# Fitting an antibody to a strand-and-tail surface of dihydrofolate reductase

A protein surface built from β-strands and a terminal tail poses a mixed chemical problem. Its exposed hydrophobic side chains need cover, its backbone offers hydrogen bonds that depend on close approach, and its charged groups are costly to bury without a partner. Here the target is dihydrofolate reductase from Eubacteriales, and the binder is an antibody Fv. Every structure and outcome below is a prediction, with no experimental measurement behind it.

Target sequence: MDLIVAVSSNWAIGKDNDLLFSLKTDMKYFRQNTLEKTVILGRKNLDSFPGGRPLPKRENLVLTHDPAFAREGAVICRSKAEIMDKIADQDPDRVMVIGGAEIYRLFLKDCRRAYVTRIDAAVEDADCFFPNLEEDPDWICTSVSEPMTENGLTFRFCIYENSACFA

Starting antibody: VH: QVQLVESGPGLVQPSQSLSITCTVSGFSLSTVPLHWVRQSPGKGLEWLGVIFVFGKKYYNAAFISRLSITKDNSKSQVFFKMNSLQPNDTAVYYCDRGPTPSQPVGYWGQGTLVTVSA VL: DVLMTQSPLSLPVSLGDQASISCRSSQTLLFFGGNSYLEWYLQKPGQSPKLLIYKASNREYGVPDRFSGSGSGTDFTLKISRVEAEDLGVYYCFQRNPKYRTFGGGTKLEIK

This is the structural model for those sequences.
């Protein structure tokens, strides 16, 4: 399985339960890399979508411990083990972890590739972070796009690969 | 089109330092990592080290005490420096670009022969 | 560290024979999308190594179809269906971990 995330220069992903940035180019990149795939997300992430609806044209596996939670069009899972069982026969390239912070931490070691949008702005008062992959000896940045600018923000699409999937 | 060209001294005296420059074209060093490999009669092909896009480096443990890899993205150049050369460091030295999403194979330079006089 | 073991180290053949070369890795090379990041190189005397096969089974541009790669995970094979004189030289397998690279010890394909 892979993951996709947008981070600030200090690896922040959220503040006060809100997304840090809204970039149309990044939203297109997210759609392109998740469309027709299985996506793994937390309940809070699902609730943040327009109308609280699952992402269309994608199988949404939503992890929550709430035994009563249900959402039309979403597959509700109660544990990491249940998610791993449901994806066991799927092509690993067609499974994408999309957040939030707890879900990323839970699945990071199981991911072989990370699609990381790096945004050149620090968020000093952020309360939600993604682990800094540049400090992780197992995660290697193997590809970086040319820089792009939107809304006064410079950003790049980076691909990190998990070298522990070999070693 | 992707090209890598190694430029080195040819001949090095024992105990001296080796400096090789890899000049690249057809891609940007700000987008992909670059590896170094050598080939010697005694040991065949050996991987020496890598410099990644954001400057992180890893070296083969046998060389870590005497090897330094740096780069200048604006010049499209990667610099290989190895200290304390001995005659068994005589080899052809190559730079090698890793795969990208659009080009799934690596590209090798033609190599440069470095001879350490006995 | 990933160790790469080739066999045989020397493979004497007659022209027109089928040849088979094995490569084994100490760890799985199965990576990203089910691809095994294993390459095969041929080095002729006085030349630099030239890529034949990438991702275990894909022929590089200009490589004749008598060359075929197979295997996944830890065990890989290069086959030559009919050996020609230009095929003689040393064959190397090569693993392409994102961080580290490792070469096999080589297999010399030579005339009996």

Residues are numbered sequentially along each chain, not by a standard antibody scheme. In the starting model, the heavy chain covers the target's Ile140 to Val144 and reaches Glu134. The light chain meets Arg112, Ile140 and the tail, from Glu161 to Ala167. Each mutant is made from, and compared with, the best design so far, called the template.

## Light-chain F31L

Light-chain F31L leaves predicted affinity essentially unchanged. The phenylalanine in CDR-L1 rests against the target's Cys165 and Phe166, while leucine keeps only Phe166. Neighboring light-chain Leu30 gains a backbone hydrogen bond with target Ala167, and heavy-chain Lys56 loses its packing on target Glu134. These changes may offset one another, and the template stays as it is.

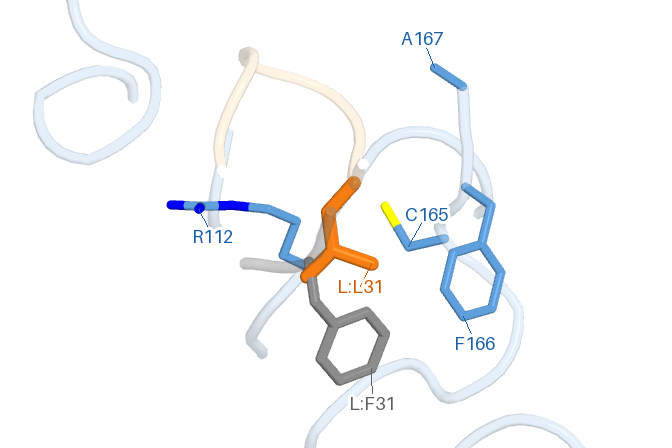
Light-chain F31L near target Arg112, Cys165, Phe166 and Ala167, with the old binder laid onto the new pose, the old side chain in gray, the new one in orange and target residues in blue. Dashes in these pictures mark polar contacts in a single prediction; the text follows the consensus of the predictions, so the two can differ.

## Light-chain F32G

Light-chain F32G is superior by the score. Removing the ring gives up packing on target Arg112, but the glycine forms a backbone-to-backbone hydrogen bond with target Cys165, and light-chain Phe31 now reaches target Arg113. Glycine is small and flexible, which plausibly lets CDR-L1 settle closer to the tail. This mutant becomes the template.

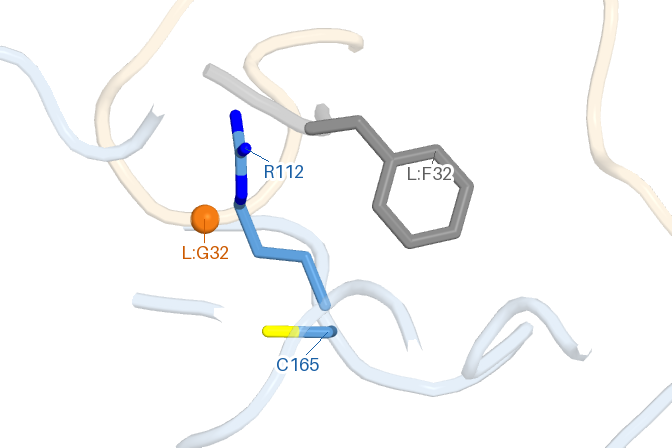
Light-chain F32G with target Arg112 and Cys165, the old binder laid onto the new pose.

## Heavy-chain F52W and light-chain T28P/P98K

The combination of heavy-chain F52W and light-chain T28P/P98K ranks far lower. In the template, heavy-chain Phe52 covers target Ile140, light-chain Thr28 touches target Ala167, and light-chain Pro98 lies against target Glu161, Ser163 and Phe166. The mutant cannot be placed reliably on the target, so there are no new contacts to interpret. A bulkier ring, a constrained backbone or an added charge could each be responsible. None of the replacements is kept.

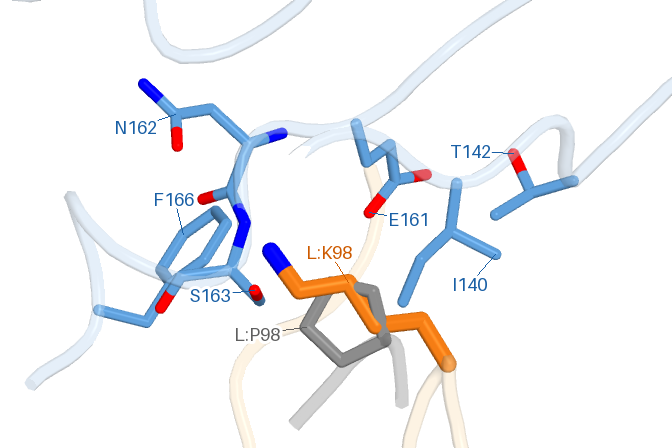
Light-chain P98K with target Ile140, Thr142, Glu161, Asn162, Ser163 and Phe166.

## Heavy-chain P33S and light-chain T28I/K99W

With heavy-chain P33S and light-chain T28I/K99W, predicted affinity falls. Heavy-chain Ser33 only grazes target Thr142, where proline packs, and light-chain Ile28 does not hold threonine's contact with target Ala167. Light-chain Trp99 spreads over target Ile140 and Glu161 to Ser163, but lacks lysine's hydrogen bond to the backbone of target Pro137. Light-chain Phe31 also leaves target Arg112 and Arg113. The tryptophan's broader coverage seems not to repay these losses, although no single replacement can be blamed. The template is retained.

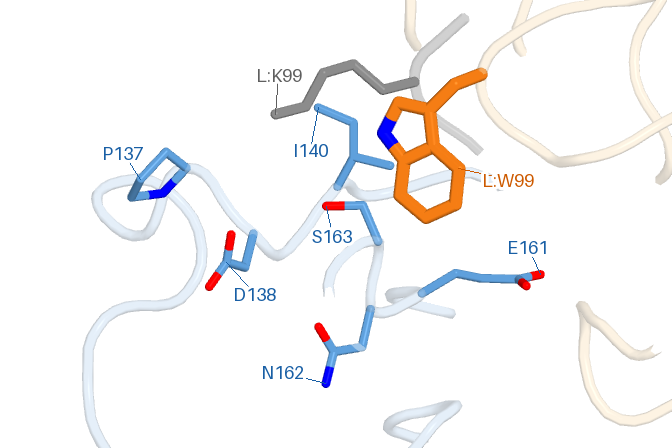
Light-chain K99W with target Pro137, Asp138, Ile140, Glu161, Asn162 and Ser163.

## Light-chain P98L

Light-chain P98L is computed to be favorable. Leucine in CDR-L3 preserves proline's contacts with target Glu161, Ser163 and Phe166 and extends to Ile140. A longer nonpolar side chain probably fills the space between strand and tail more fully. Elsewhere, heavy-chain Ser102 gains a hydrogen bond to target Ser143 and light-chain Phe31 reaches target Asn162, while heavy-chain Pro33 leaves target Thr142 and light-chain Lys99 leaves target Ser163. The leucine is carried forward.

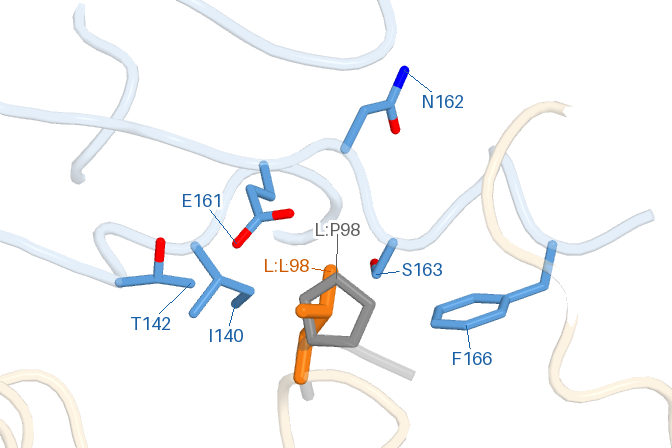
Light-chain P98L with target Ile140, Thr142, Glu161, Asn162, Ser163 and Phe166.

## Light-chain Y37L

Light-chain Y37L ranks level with the template. By now, the CDR-L1 tyrosine hydrogen-bonds to target Arg113 and Glu161 and packs on Glu161 and Phe166. Leucine retains only Phe166. However, light-chain Thr28 gains packing on Phe166, and light-chain Lys55 no longer sits close to the like-charged target Arg113. Either these shifts compensate, or the hydrogen bonds offer little over bonds to water. Tyrosine stays.

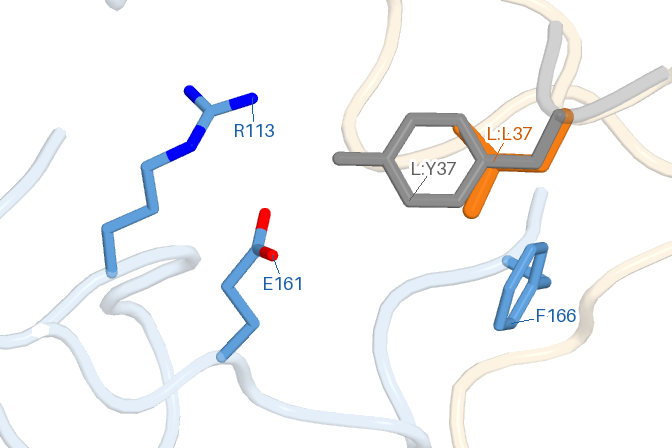
Light-chain Y37L with target Arg113, Glu161 and Phe166.

## Light-chain N35E/R96S

Predicted affinity rises with light-chain N35E/R96S. At position 35, asparagine has no consistent target contact and glutamate only brushes target Arg113. At position 96, arginine and serine both make marginal contact with target Phe166. Direct contacts therefore do not explain the gain. Both replacements make the light chain less positive, which might suit the target's Arg112 and Arg113, but their effects are not separated. Both enter the template.

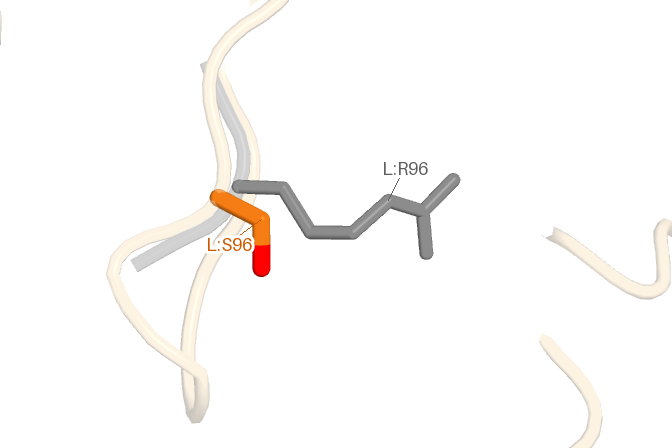
Light-chain R96S, with no target residue near enough to be drawn.

## Light-chain L98R

Light-chain L98R is inferior by the score. Arginine forms a salt bridge with target Glu161 and touches Thr142, but gives up leucine's packing on Ile140, Ser163 and Phe166. Light-chain Tyr37 also loses its packing on Glu161, while heavy-chain Pro33 regains Thr142. The ion pair apparently cannot pay for desolvating a charge and losing nonpolar contact. This fits the earlier mutant with lysine here, though that one carries other replacements too. Leucine remains.

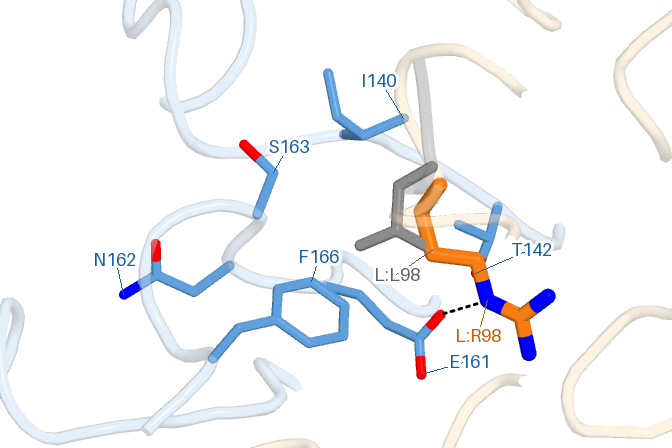
Light-chain L98R with target Ile140, Thr142, Glu161, Asn162, Ser163 and Phe166.

## Light-chain F31W

Light-chain F31W is computed to be neutral. Tryptophan covers the same target residues as phenylalanine, namely Arg112, Arg113, Glu161, Cys165 and Phe166, and adds a hydrogen bond to the backbone of Asn162. Heavy-chain Pro101 gains contact with target Thr142, but light-chain Tyr37 loses its bond to target Arg113. Taken with the leucine mutant, this suggests that the position accepts hydrophobic side chains of various sizes. The template keeps phenylalanine.

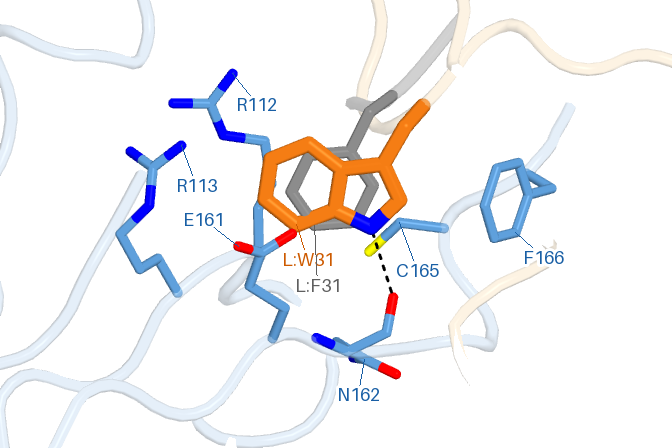
Light-chain F31W with target Arg112, Arg113, Glu161, Asn162, Cys165 and Phe166.

## Heavy-chain F52Y/P101D and light-chain N97M

The mutant with heavy-chain F52Y/P101D and light-chain N97M ranks higher. Heavy-chain Tyr52 keeps target Ile140 covered and adds Thr142. In CDR-H3, Asp101 trades proline's packing on target Ile159 for a salt bridge with target Arg113, though it also lies near the like-charged Glu161. Light-chain Met97 packs against target Phe166, which asparagine only skims in the template. Heavy-chain Lys56 loses its hydrogen bond to the backbone of target Glu134. Each replacement offers a plausible benefit, but the credit belongs to the set, which is carried forward whole.

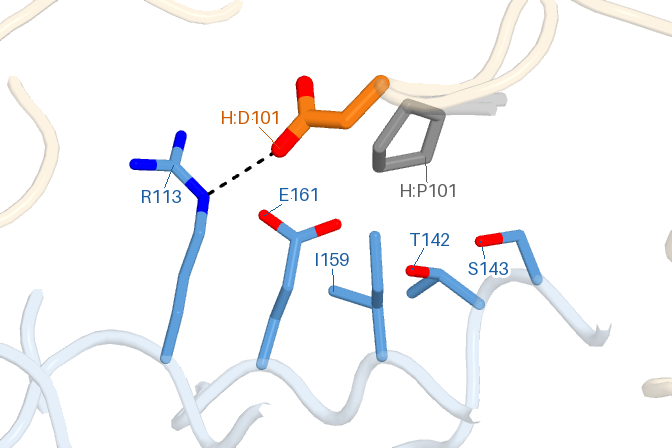
Heavy-chain P101D with target Arg113, Thr142, Ser143, Ile159 and Glu161.

## Light-chain Y37R

Light-chain Y37R makes no clear difference to predicted affinity. Arginine keeps the contact with target Phe166 and exchanges tyrosine's hydrogen bonds for a salt bridge with target Glu161, at the price of approaching the positive target Arg113. Light-chain Glu35 pairs with Arg113 but comes near target Asp93. In the same loop, Phe31 gains a backbone hydrogen bond to target Arg112, and Leu30 loses its bond to target Ala167. Attractions and repulsions appear to cancel, and the template is unchanged.

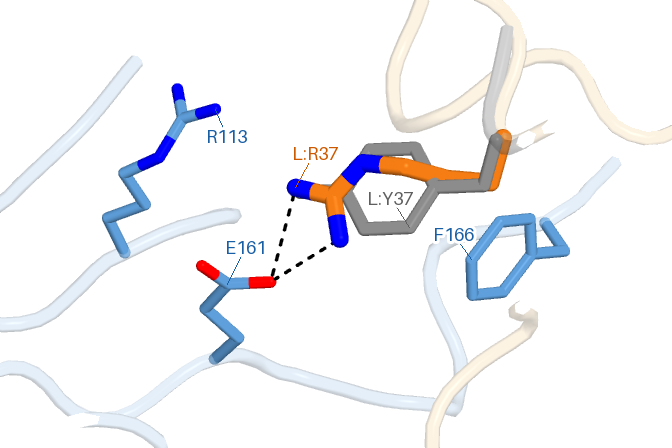
Light-chain Y37R with target Arg113, Glu161 and Phe166.

## Heavy-chain Q103Y and light-chain Y37R

Pairing heavy-chain Q103Y with light-chain Y37R gives a mutant comparable to the template by the score. The CDR-H3 glutamine has no lasting target contact, and tyrosine only grazes target Val144 and Ser145. Light-chain Arg37 and Glu35 repeat their mix of opposite-charge and like-charge encounters. Since Y37R alone is also neutral, the added ring seems too peripheral to matter. Neither replacement is adopted.

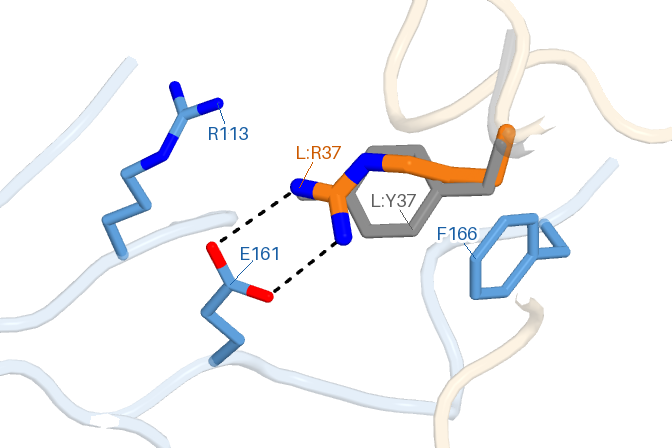
Light-chain Y37R, in the double mutant, with target Arg113, Glu161 and Phe166.

## Heavy-chain S30T

Heavy-chain S30T ranks about the same as the template. Serine and threonine at this CDR-H1 position both sit at the fringe of target Val144, so the extra methyl group probably has little to cover. Serine is retained.

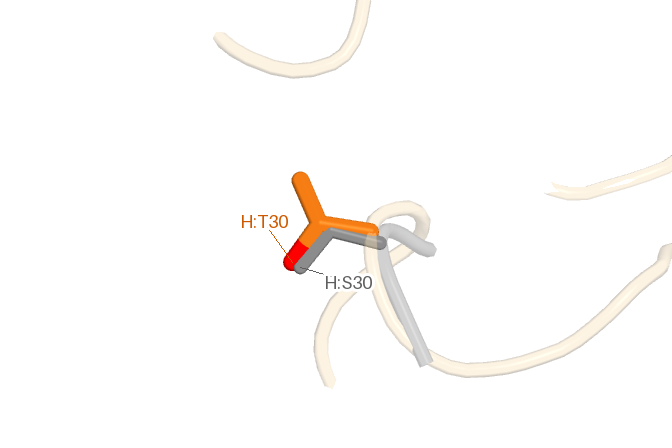
Heavy-chain S30T, with no target residue close enough to be shown.

## Light-chain L30M/E35L

With light-chain L30M/E35L, predicted affinity holds steady. Methionine loses leucine's backbone hydrogen bond with target Ala167 and only brushes Cys165 to Ala167. Neither glutamate nor leucine at position 35 holds a consistent target contact. This casts doubt on the glutamate's charge as the source of the earlier N35E/R96S gain, although the accompanying replacement prevents a clean test. The template stands.

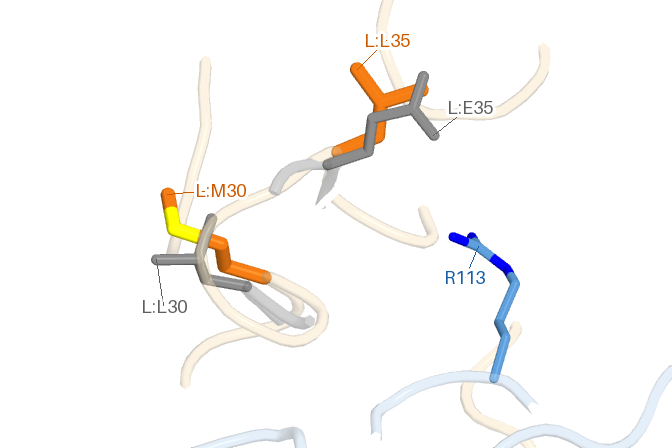
Light-chain L30M/E35L with target Arg113.

## Light-chain L30R

Light-chain L30R is computed to be neither favorable nor unfavorable. Arginine makes the same backbone-to-backbone hydrogen bond with target Ala167 as leucine. That bond needs no particular side chain, which may explain the position's tolerance. Leucine is kept.

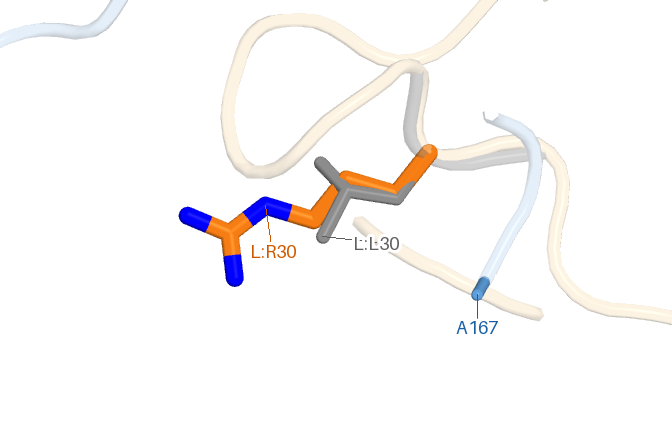
Light-chain L30R with target Ala167.

## The resulting design

The best design overall carries heavy-chain F52Y/P101D and light-chain F32G/N35E/R96S/N97M/P98L. It ranks far higher than the starting antibody, and its interface is predicted with confidence.

Final antibody: VH: QVQLVESGPGLVQPSQSLSITCTVSGFSLSTVPLHWVRQSPGKGLEWLGVIYVFGKKYYNAAFISRLSITKDNSKSQVFFKMNSLQPNDTAVYYCDRGPTDSQPVGYWGQGTLVTVSA VL: DVLMTQSPLSLPVSLGDQASISCRSSQTLLFGGGESYLEWYLQKPGQSPKLLIYKASNREYGVPDRFSGSGSGTDFTLKISRVEAEDLGVYYCFQSMLKYRTFGGGTKLEIK

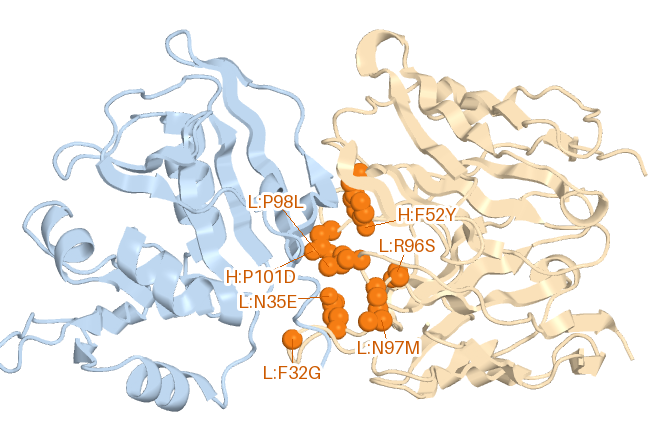
The whole final complex, with the target in pale blue, the binder in pale orange and the side chains that differ from the start as orange spheres.

## What this target wants from a binder

The predictions favor nonpolar cover for the target's Ile140, Val144 and Phe166. Heavy-chain Tyr52 and Tyr58 lie over Ile140, heavy-chain Thr31, Val53 and Phe54 meet Val144, and light-chain Phe31, Tyr37, Met97 and Leu98 gather around Phe166. Of these, heavy-chain Thr31, Val53, Phe54 and Tyr58 are never varied, so their importance rests on contacts alone. The clearest single-replacement preferences are leucine at light-chain 98 and glycine at light-chain 32, where the backbone bonds to target Cys165.

Polar contacts complete the modelled interface. Heavy-chain Thr31 and light-chain Leu30 bond through their backbones to target Val144 and Ala167, heavy-chain Ser102 bonds to target Ser143, and heavy-chain Lys56 and light-chain Lys99 reach the target backbone from Asp136 to Trp139. An acidic residue at heavy-chain 101 pairs with target Arg113, although it is tested only in combination.

The predictions argue against a bulky ring at light-chain 32 and a positive charge at light-chain 98. They also give reason for caution with the two unfavorable triple mutants, whose individual replacements remain unresolved. Little is gained from the replacements tried at light-chain 30, 31 and 37 or heavy-chain 30 and 103. Near the target's Arg113 and Glu161, a charge that attracts one can repel the other, so a new salt bridge alone is no reason to expect higher affinity.